# A nanobody against a DUF3168 protein

The target is a DUF3168 domain-containing protein from Nitratireductor, possibly just one domain of it. The site combines a helical surface near the start of the chain with neighboring loops.

Target sequence: MLDAAFELQKAVFGALAADVALTGALGGAKLYDLAPARTAYPYVMFGPASAHDWSTDTEEGSEHFFTVNVWSNGKGRREALQLMDRIDTVLKGSSLPVAGHQLVNLRREGSEIRFDEDLIAYHGLMRFRAVIEPV

Starting nanobody sequence: QVQLQESGGGLVQAGGSLRLSCAASGSTSNIFLMGWYRQAPGKEREQVAGIVDGGISGYADSVKGRFTISRDNDTVYLQMNSLKPEDTAVYYCAAISSFIRSSDNPVDYWGQGTQVTVSS

The two are predicted to dock like this:
């Protein structure tokens, strides 16, 4: 279960980091677990993740939740929305190789965008659910 | 810690082909993603292609269908076909050593670059 969570995060990050449209819009591989202090907008950050046993009587498995967070100081929502749309396209369209495991299902379960008045930036939050089985 | 060495650049006629290679040396067991950037005179450096260990690859729209990135362990290749004068640039190999990044730099390591010149 914990090794599946690690390999899933690695696979998700890899798919996003290899996508030239996304990294071009970010100005590099600005994808973080915890963004460095004073990181320039825009950037993407992994949010909280959890993993749960999802075994059946006949198959071992785990259920994983994670978030992807877009931060943008553009003049309106457009930059954040474009980044979120690209992330969704990459993860929906990718057959993610989760090493040593089989990714049974990956689904975006929700998204929202808010303006953060303290940071004077848009925050796009995307929630994902994955089901993973050992091979 | 990681050193990147490009080769294969040169002068070629429009419509021609070149194959770039980049060999990584040093502490390479942690190299997560390798790729190619390019910088034309007077322009900003832009990503051309990237590839992770495990085979996922991506391309800039301007080169999709003409360029192919591939990776064999710590060596990455860029096969460039149907070259255009607009492809003239210094091509840089790049690497990211960890998917848990602590820097706002575009990548963790750069090569020295190799010149590609496409004449019309």
């Amino acid at each position: 279960m914990l090794d599946a969570a690690f390999e899933l995060q690695k696979a998700v990050f890899g798919a996003l980091a290899a996508d030239v449209a996304l990294t071009g819009a970010l100005g590099g591989a600005k994808l973080y677990d915890l963004a460095p202090a004073r990181t320039a907008y825009p950037y993407v950050m992994f949010g909280p993740a959890s993993a749960h046993d999802w075994s059946t009587d006949t198959e071992e498995g785990s259920e994983h939740f994670f978030t992807v967070n877009v931060w943008s100081n553009g003049k309106g929502r457009r930059e954040a929305l474009q980044l979120m749309d690209r992330i969704d396209t990459v993860l929906k369209g990718s057959s993610l190789p989760v090493a040593g495991h089989q990714l049974v299902n990956l689904r975006r379960e929700g998204s929202e965008i808010r303006f953060d008045e303290d940071l004077i930036a848009y925050h796009g939050l995307m929630r994902f659910r994955a089901v993973i089985e050992p091979v | 810690q990681v050193q990147l060495q490009e080769s294969g650049g040169g002068l070629v006629q429009a419509g021609g082909s070149l194959r770039l290679s980049c060999a990584a040396s040093g502490s390479t067991s942690n190299i997560f993603l390798m790729g190619w950037y390019r910088q034309a005179p007077g322009k900003e450096r832009e990503q051309v292609a990237g590839i992770v260990d495990g085979g996922i690859s991506g391309y800039a729209d301007s080169v999709k269908g003409r360029f192919t990135i591939s990776r064999d362990n710590d060596t990455v290749y860029l096969q460039m076909n149907s070259l255009k004068p607009e492809d003239t640039a210094v091509y840089y190999c790049a690497a990211i050593s960890s998917f848990i990044r602590s820097s706002d730099n575009p990548v963790d390591y750069w090569g020295q670059g190799t010149q590609v010149t496409v004449s019309s």

All structures and effects on binding here are computed predictions, presumably reasonable guesses, rather than measurements. Each trial makes one or two swaps in the parent, the best design so far. Target residues are always identified as such; all others belong to the nanobody, whose binding loops are CDR1, CDR2 and CDR3.

## CDR2 and the middle of CDR3

Gly58 grazes target Ala18 and Val20, while Arg101 hydrogen-bonds to the backbone of target Ala29 and rests against target Tyr32. Do Gly58Glu and Arg101Met strengthen, weaken or preserve binding?

They weaken it greatly, by this prediction, and the nanobody can no longer be placed reliably. Methionine cannot donate arginine's side-chain hydrogen bond, a plausible cost, though the new charge at 58 may also matter.

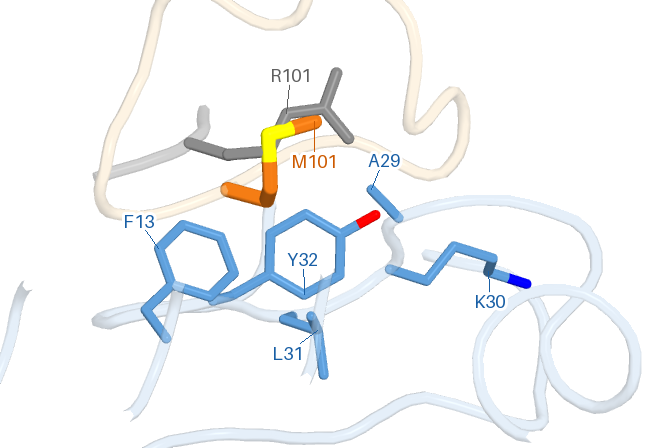
Arg101Met, laid onto the parent's pose, with the old side chain in gray, the new one in orange and target residues including Ala29 and Tyr32 in blue. Each close-up shows one of several predicted models, with close polar atoms joined by dashes; some don't hold up in repeat predictions, and the text doesn't count them.

Tyr59 lightly brushes target Val20, as Ile100 does target Asp33. Do Tyr59Val and Ile100Leu make a better or a worse binder?

A far better predicted binder, which becomes the parent. Val59 still only brushes target Val20, but Leu100 settles against target Asp33, and Asp104 gains contact with target Thr39. Leucine branches farther from the backbone than isoleucine and may let CDR3 sit closer, although neither swap is tested alone.

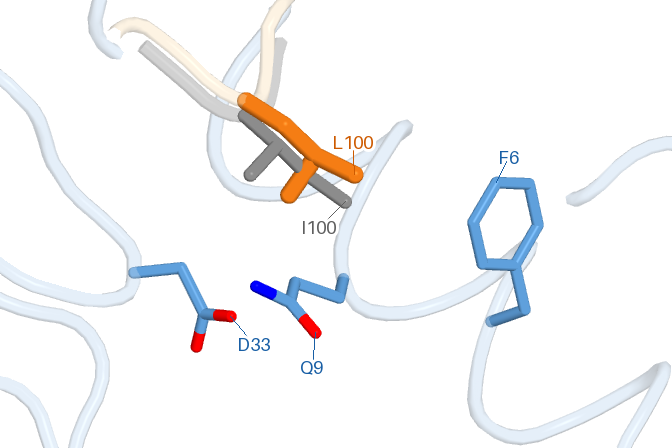
Ile100Leu beside target Phe6, Gln9 and Asp33.

Ser57 just reaches target Ala18, and Ser102 skims target Pro36. Are Ser57Gly and Ser102Gly a gain, a loss or a wash?

A large predicted loss, with no dependable binding position. Such faint contacts do not explain it; perhaps the glycines make the loops too flexible.

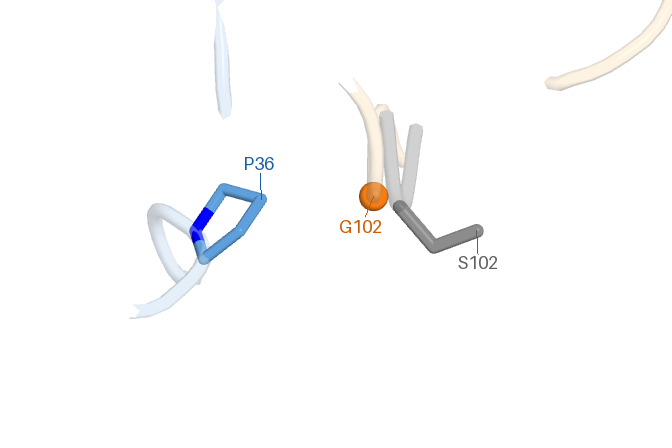
Ser102Gly beside target Pro36.

Gly58 lies at the edge of target Ala18 and Val20, while Phe99 nestles among target Phe6, Gln9, Lys10 and Phe13. What is the best estimate of how Gly58Lys and Phe99Ala affect binding?

They weaken it sharply in the prediction, leaving the complex uncertain. Alanine probably leaves a gap where the ring covers the helix, and lysine may crowd position 58.

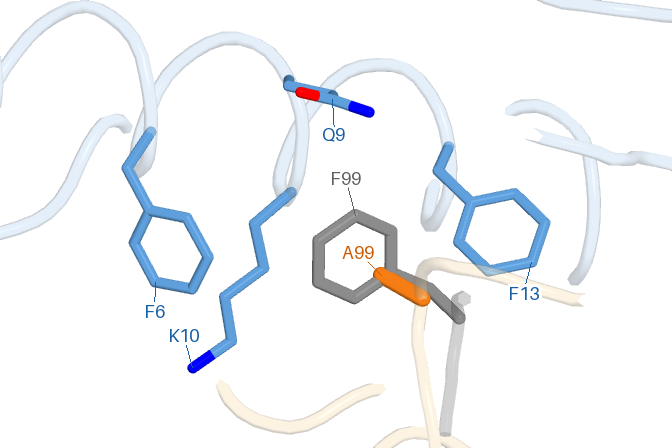
Phe99Ala with target Phe6, Gln9, Lys10 and Phe13.

Leu100 rests against target Asp33. Does Leu100Trp turn this into a better or a worse binder?

A much worse one, as modelled. Trp100 touches target Gln9 and Asp33, and Arg101 reaches target Phe13. However, Ile96 parts from target Ala29, Pro106 loses its backbone hydrogen bond to that same residue, and Asp104 leaves target Thr39. The bulky ring seems to gain local contact by displacing the rest of CDR3.

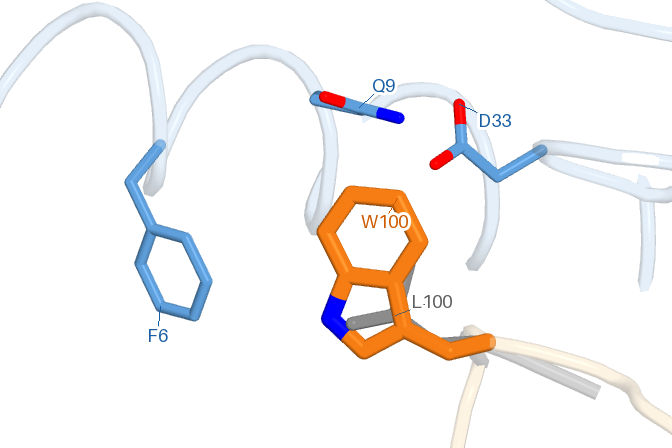
Leu100Trp with target Phe6, Gln9 and Asp33.

Phe99 covers target Phe6, Gln9, Lys10 and Phe13, and the backbone of Ser103 hydrogen-bonds to target Tyr32. A quick check on Phe99Met with Ser103Tyr: gain, loss or wash?

A heavy computed loss, and no trustworthy arrangement emerges. Methionine is hydrophobic but lacks a flat ring, and tyrosine may be too large for serine's place. Either could be responsible.

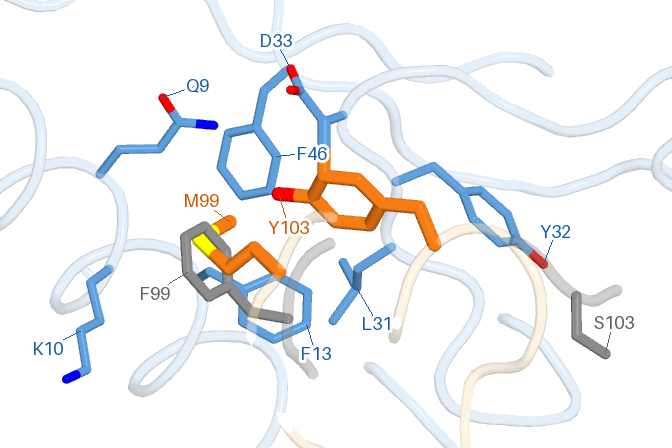
Phe99Met and Ser103Tyr with target residues including Lys10, Phe13 and Tyr32.

## Around target Gly14 and Asp33

Val52 sits against target Gly14. Does Val52Thr strengthen, weaken or preserve binding?

It strengthens predicted binding and is carried forward. Thr52 keeps the contact, and neighboring Asp53 gains a salt bridge with target Lys10. Threonine has nearly valine's shape, with a hydroxyl replacing a methyl, so it may preserve the fit while nudging the loop toward that charge pair.

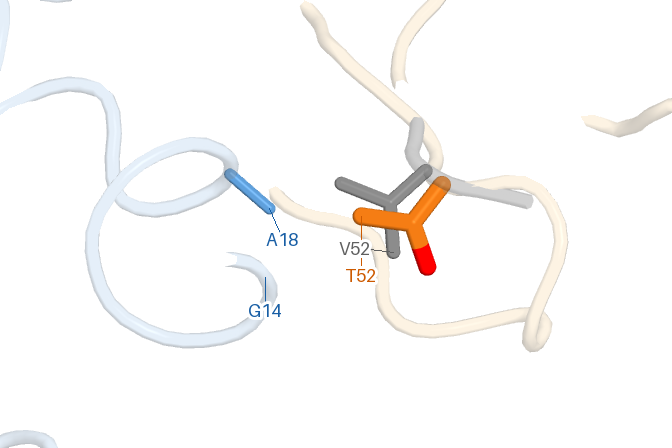
Val52Thr beside target Gly14 and Ala18.

Leu100 meets target Asp33, while Arg101 bonds to the backbone of target Ala29 and leans on target Tyr32. Is the binder better or worse with Leu100Glu and Arg101Leu?

Far worse, by this prediction, with no reliable placement. Glutamate is probably repelled by target Asp33, and leucine cannot supply arginine's hydrogen bond. Their effects cannot be separated here.

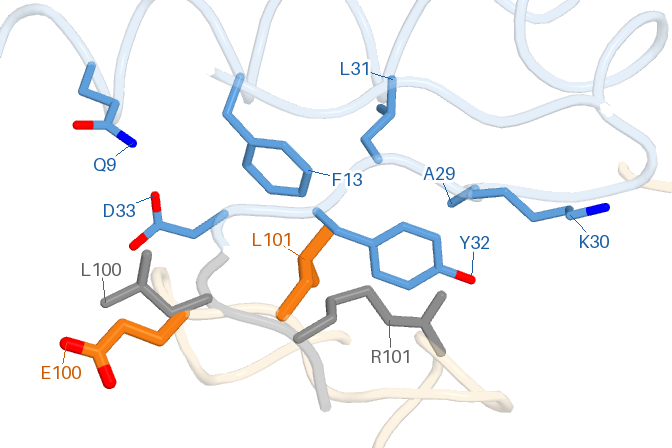
Leu100Glu and Arg101Leu with target residues including Ala29, Tyr32 and Asp33.

Ile56 contacts target Gly14, Ala15 and Pro97, and Asp104 contacts target Thr39. Do Ile56Val and Asp104Ala amount to a gain, a loss or a wash?

A predicted gain, and both swaps join the parent. Val56 retains only target Pro97, Ala104 still meets target Thr39, and Leu100 eases away from target Asp33. The thinner contacts do not explain the improvement. One possibility is that alanine avoids the cost of partly burying a charge.

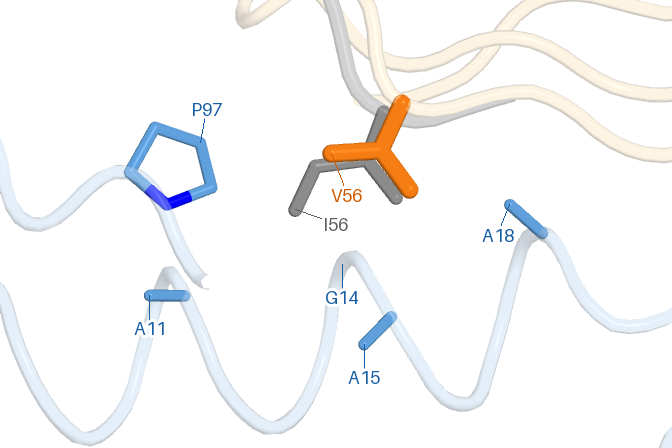
Ile56Val with target residues including Gly14, Ala15 and Pro97.

## The helix face at target Lys10 and Phe13

Ser57 grazes target Ala18, and Phe99 lies across target Phe6, Gln9, Lys10 and Phe13. Would Ser57Asp and Phe99Leu strengthen, weaken or preserve binding?

They are expected to weaken it severely, and the binding position becomes unclear. Leucine may fit an aromatic ring's space poorly, while aspartate brings a charge near a nonpolar residue.

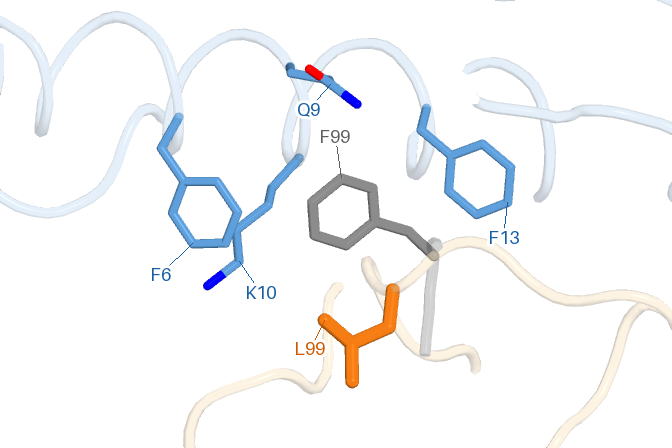
Phe99Leu with target Phe6, Gln9, Lys10 and Phe13.

Phe99 occupies that same patch, and Pro106 shares a backbone-to-backbone hydrogen bond with target Ala29. Do Phe99Tyr and Pro106Asn give a better or a worse binder?

A far worse predicted binder. Tyr99 keeps target Gln9, Lys10 and Phe13 but loses target Phe6, and Asn106 contacts target Gly28 instead of making the bond. Although Leu33 gains target Ala18, Ile96 leaves target Ala29, and the hydrogen bonds from Arg101 to target Ala29 and Ser103 to target Tyr32 disappear. The added hydroxyl, the loss of proline's rigidity or both may shift CDR3.

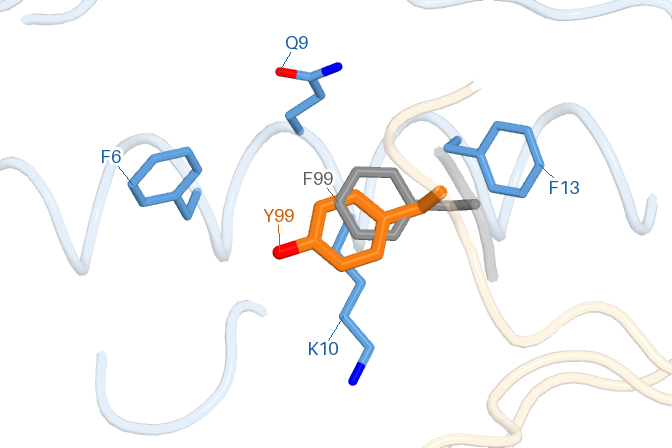
Phe99Tyr with target Phe6, Gln9, Lys10 and Phe13.

In CDR1, Phe32 presses against target Lys10, Phe13 and Gly14, while Gly58 in CDR2 skims target Ala18 and Val20. Phe32Met with Gly58Val: gain, loss or wash?

A large modelled loss, with no convincing complex. A flat ring probably suits the helix surface that target Gly14 leaves open. Position 58 may also need to stay small, but its replacements always come with another swap.

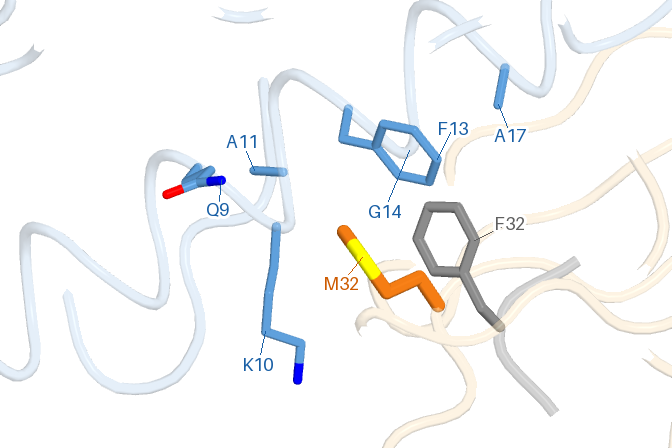
Phe32Met with target residues including Lys10, Phe13 and Gly14.

## The loop around target Tyr32

Gly50 scarcely reaches target Ala18 and Val20, while Arg101 engages the backbone of target Ala29 and lies against target Tyr32. Is binding strengthened, weakened or preserved by Gly50Trp and Arg101Lys?

Greatly weakened, by this computed estimate, and the nanobody's position is unresolved. Tryptophan may not fit where glycine sits. Lysine keeps the positive charge but lacks arginine's reach and flat hydrogen-bonding tip, which could matter too.

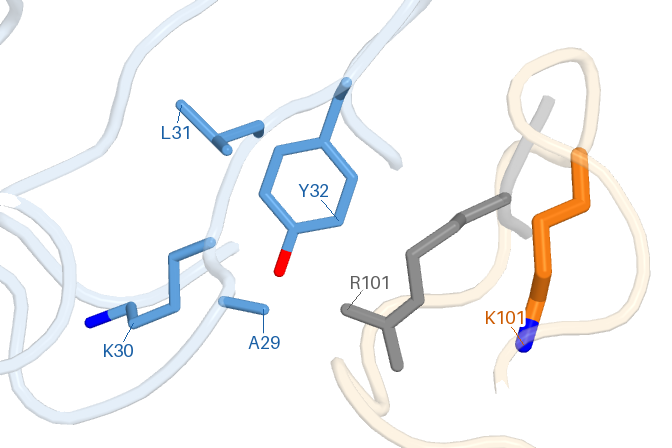
Arg101Lys with target Ala29, Lys30, Leu31 and Tyr32.

Leu33 touches target Ala17, and Ser103 makes its backbone hydrogen bond to target Tyr32. Do Leu33Ala and Ser103Ile leave a better or a worse binder?

A much worse one in the prediction, with no secure placement. Alanine likely gives up hydrophobic contact. Isoleucine retains the backbone atoms needed for the bond, but its branched side chain may push them out of position.

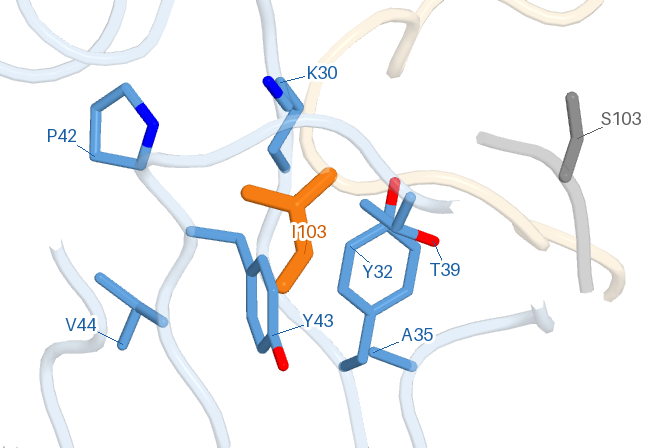
Ser103Ile, laid onto the parent's pose, with target residues including Tyr32, Thr39 and Pro42.

## CDR3 beside target Phe6 and Gln9

Phe99 fits against target Phe6, Gln9, Lys10 and Phe13. Does Phe99Val alone strengthen, weaken or preserve binding?

It weakens predicted binding by a wide margin. Val99 reaches only target Phe13, and the backbone hydrogen bonds of Ser103 with target Tyr32 and Pro106 with target Ala29 vanish. Leu33 gains target Ala18 and Val56 gains target Ala15, without compensating. This isolated swap suggests that the ring both covers the helix and positions the rest of CDR3.

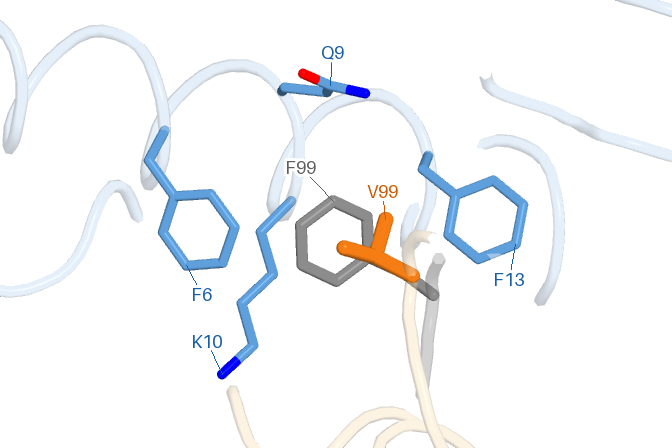
Phe99Val with target Phe6, Gln9, Lys10 and Phe13.

With Phe99 on that helical patch and the Ser103 backbone bonded to target Tyr32, are Phe99Glu and Ser103Asp a gain, a loss or a wash?

A steep predicted loss, leaving no credible binding geometry. Despite nearby target Lys10, glutamate probably suits the aromatic surroundings poorly, and aspartate adds another charge that may be costly to bury.

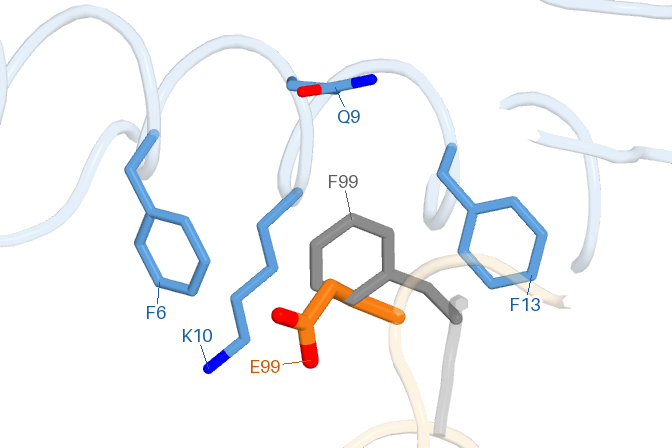
Phe99Glu with target Phe6, Gln9, Lys10 and Phe13.

Thr52 contacts target Gly14, and Leu100 now only brushes target Phe6, Gln9 and Asp33. Do Thr52Val and Leu100Phe produce a better or a worse binder?

A far worse one, as computed. Val52 keeps target Gly14, and Phe100 presses more closely on leucine's neighbors. Yet the Asp53 salt bridge to target Lys10 is lost, along with Ala104's contact with target Thr39 and Pro106's bond to target Ala29. Earlier single swaps suggest two causes: valine undoes threonine's benefit, and a large ring at 100 displaces CDR3.

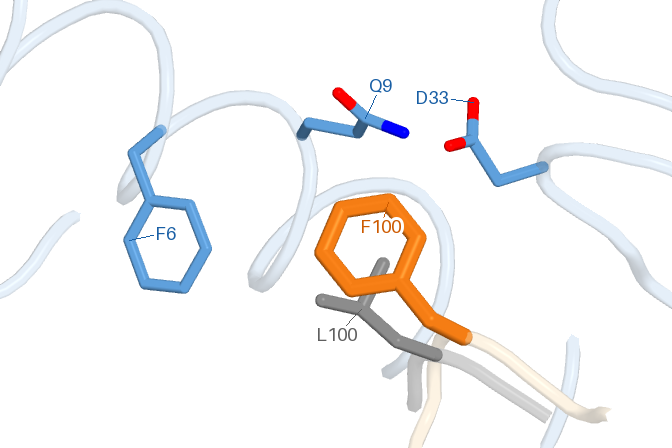
Leu100Phe with target Phe6, Gln9 and Asp33.

## The whole interface

The best design carries Val52Thr, Ile56Val, Tyr59Val, Ile100Leu and Asp104Ala. It is predicted to be a far better binder than the starting nanobody, and its interface is modelled with confidence.

Final nanobody sequence: QVQLQESGGGLVQAGGSLRLSCAASGSTSNIFLMGWYRQAPGKEREQVAGITDGGVSGVADSVKGRFTISRDNDTVYLQMNSLKPEDTAVYYCAAISSFLRSSANPVDYWGQGTQVTVSS

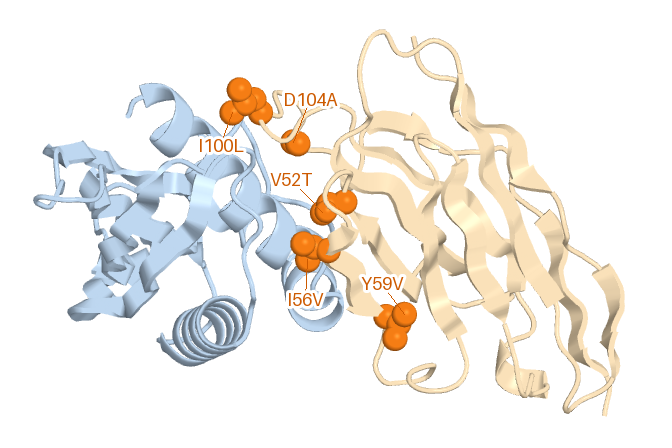
The final complex, with the target in pale blue, the nanobody in pale orange and side chains that differ from the start as orange spheres.

The predictions favor phenylalanine at 99 against target Phe6, Gln9, Lys10 and Phe13 and, less certainly, another at 32 over the same helix. They also favor a CDR3 that keeps its hydrogen bonds to the target loop: the Arg101 side chain and Pro106 backbone to target Ala29, and the backbone of a small Ser103 to target Tyr32. Supporting contacts come from Ile96 on target Ala29, Leu33 on target Ala17 and framework Gln47 on target Val20 and Thr23.

Threonine is preferred to valine at 52, apparently helping Asp53 pair with target Lys10. Leucine at 100, valines at 56 and 59 and alanine at 104 accompany predicted gains, though only in paired swaps.

The predictions argue most directly against shrinking Phe99 or putting a bulky ring at 100. Paired swaps also caution against acidic residues at 99, 100 or 103, replacing Arg101, enlarging Gly50, Gly58 or Ser103, and introducing glycines at 57 and 102. Extra contact at one position appears to be a poor trade when it costs CDR3 its hydrogen bonds.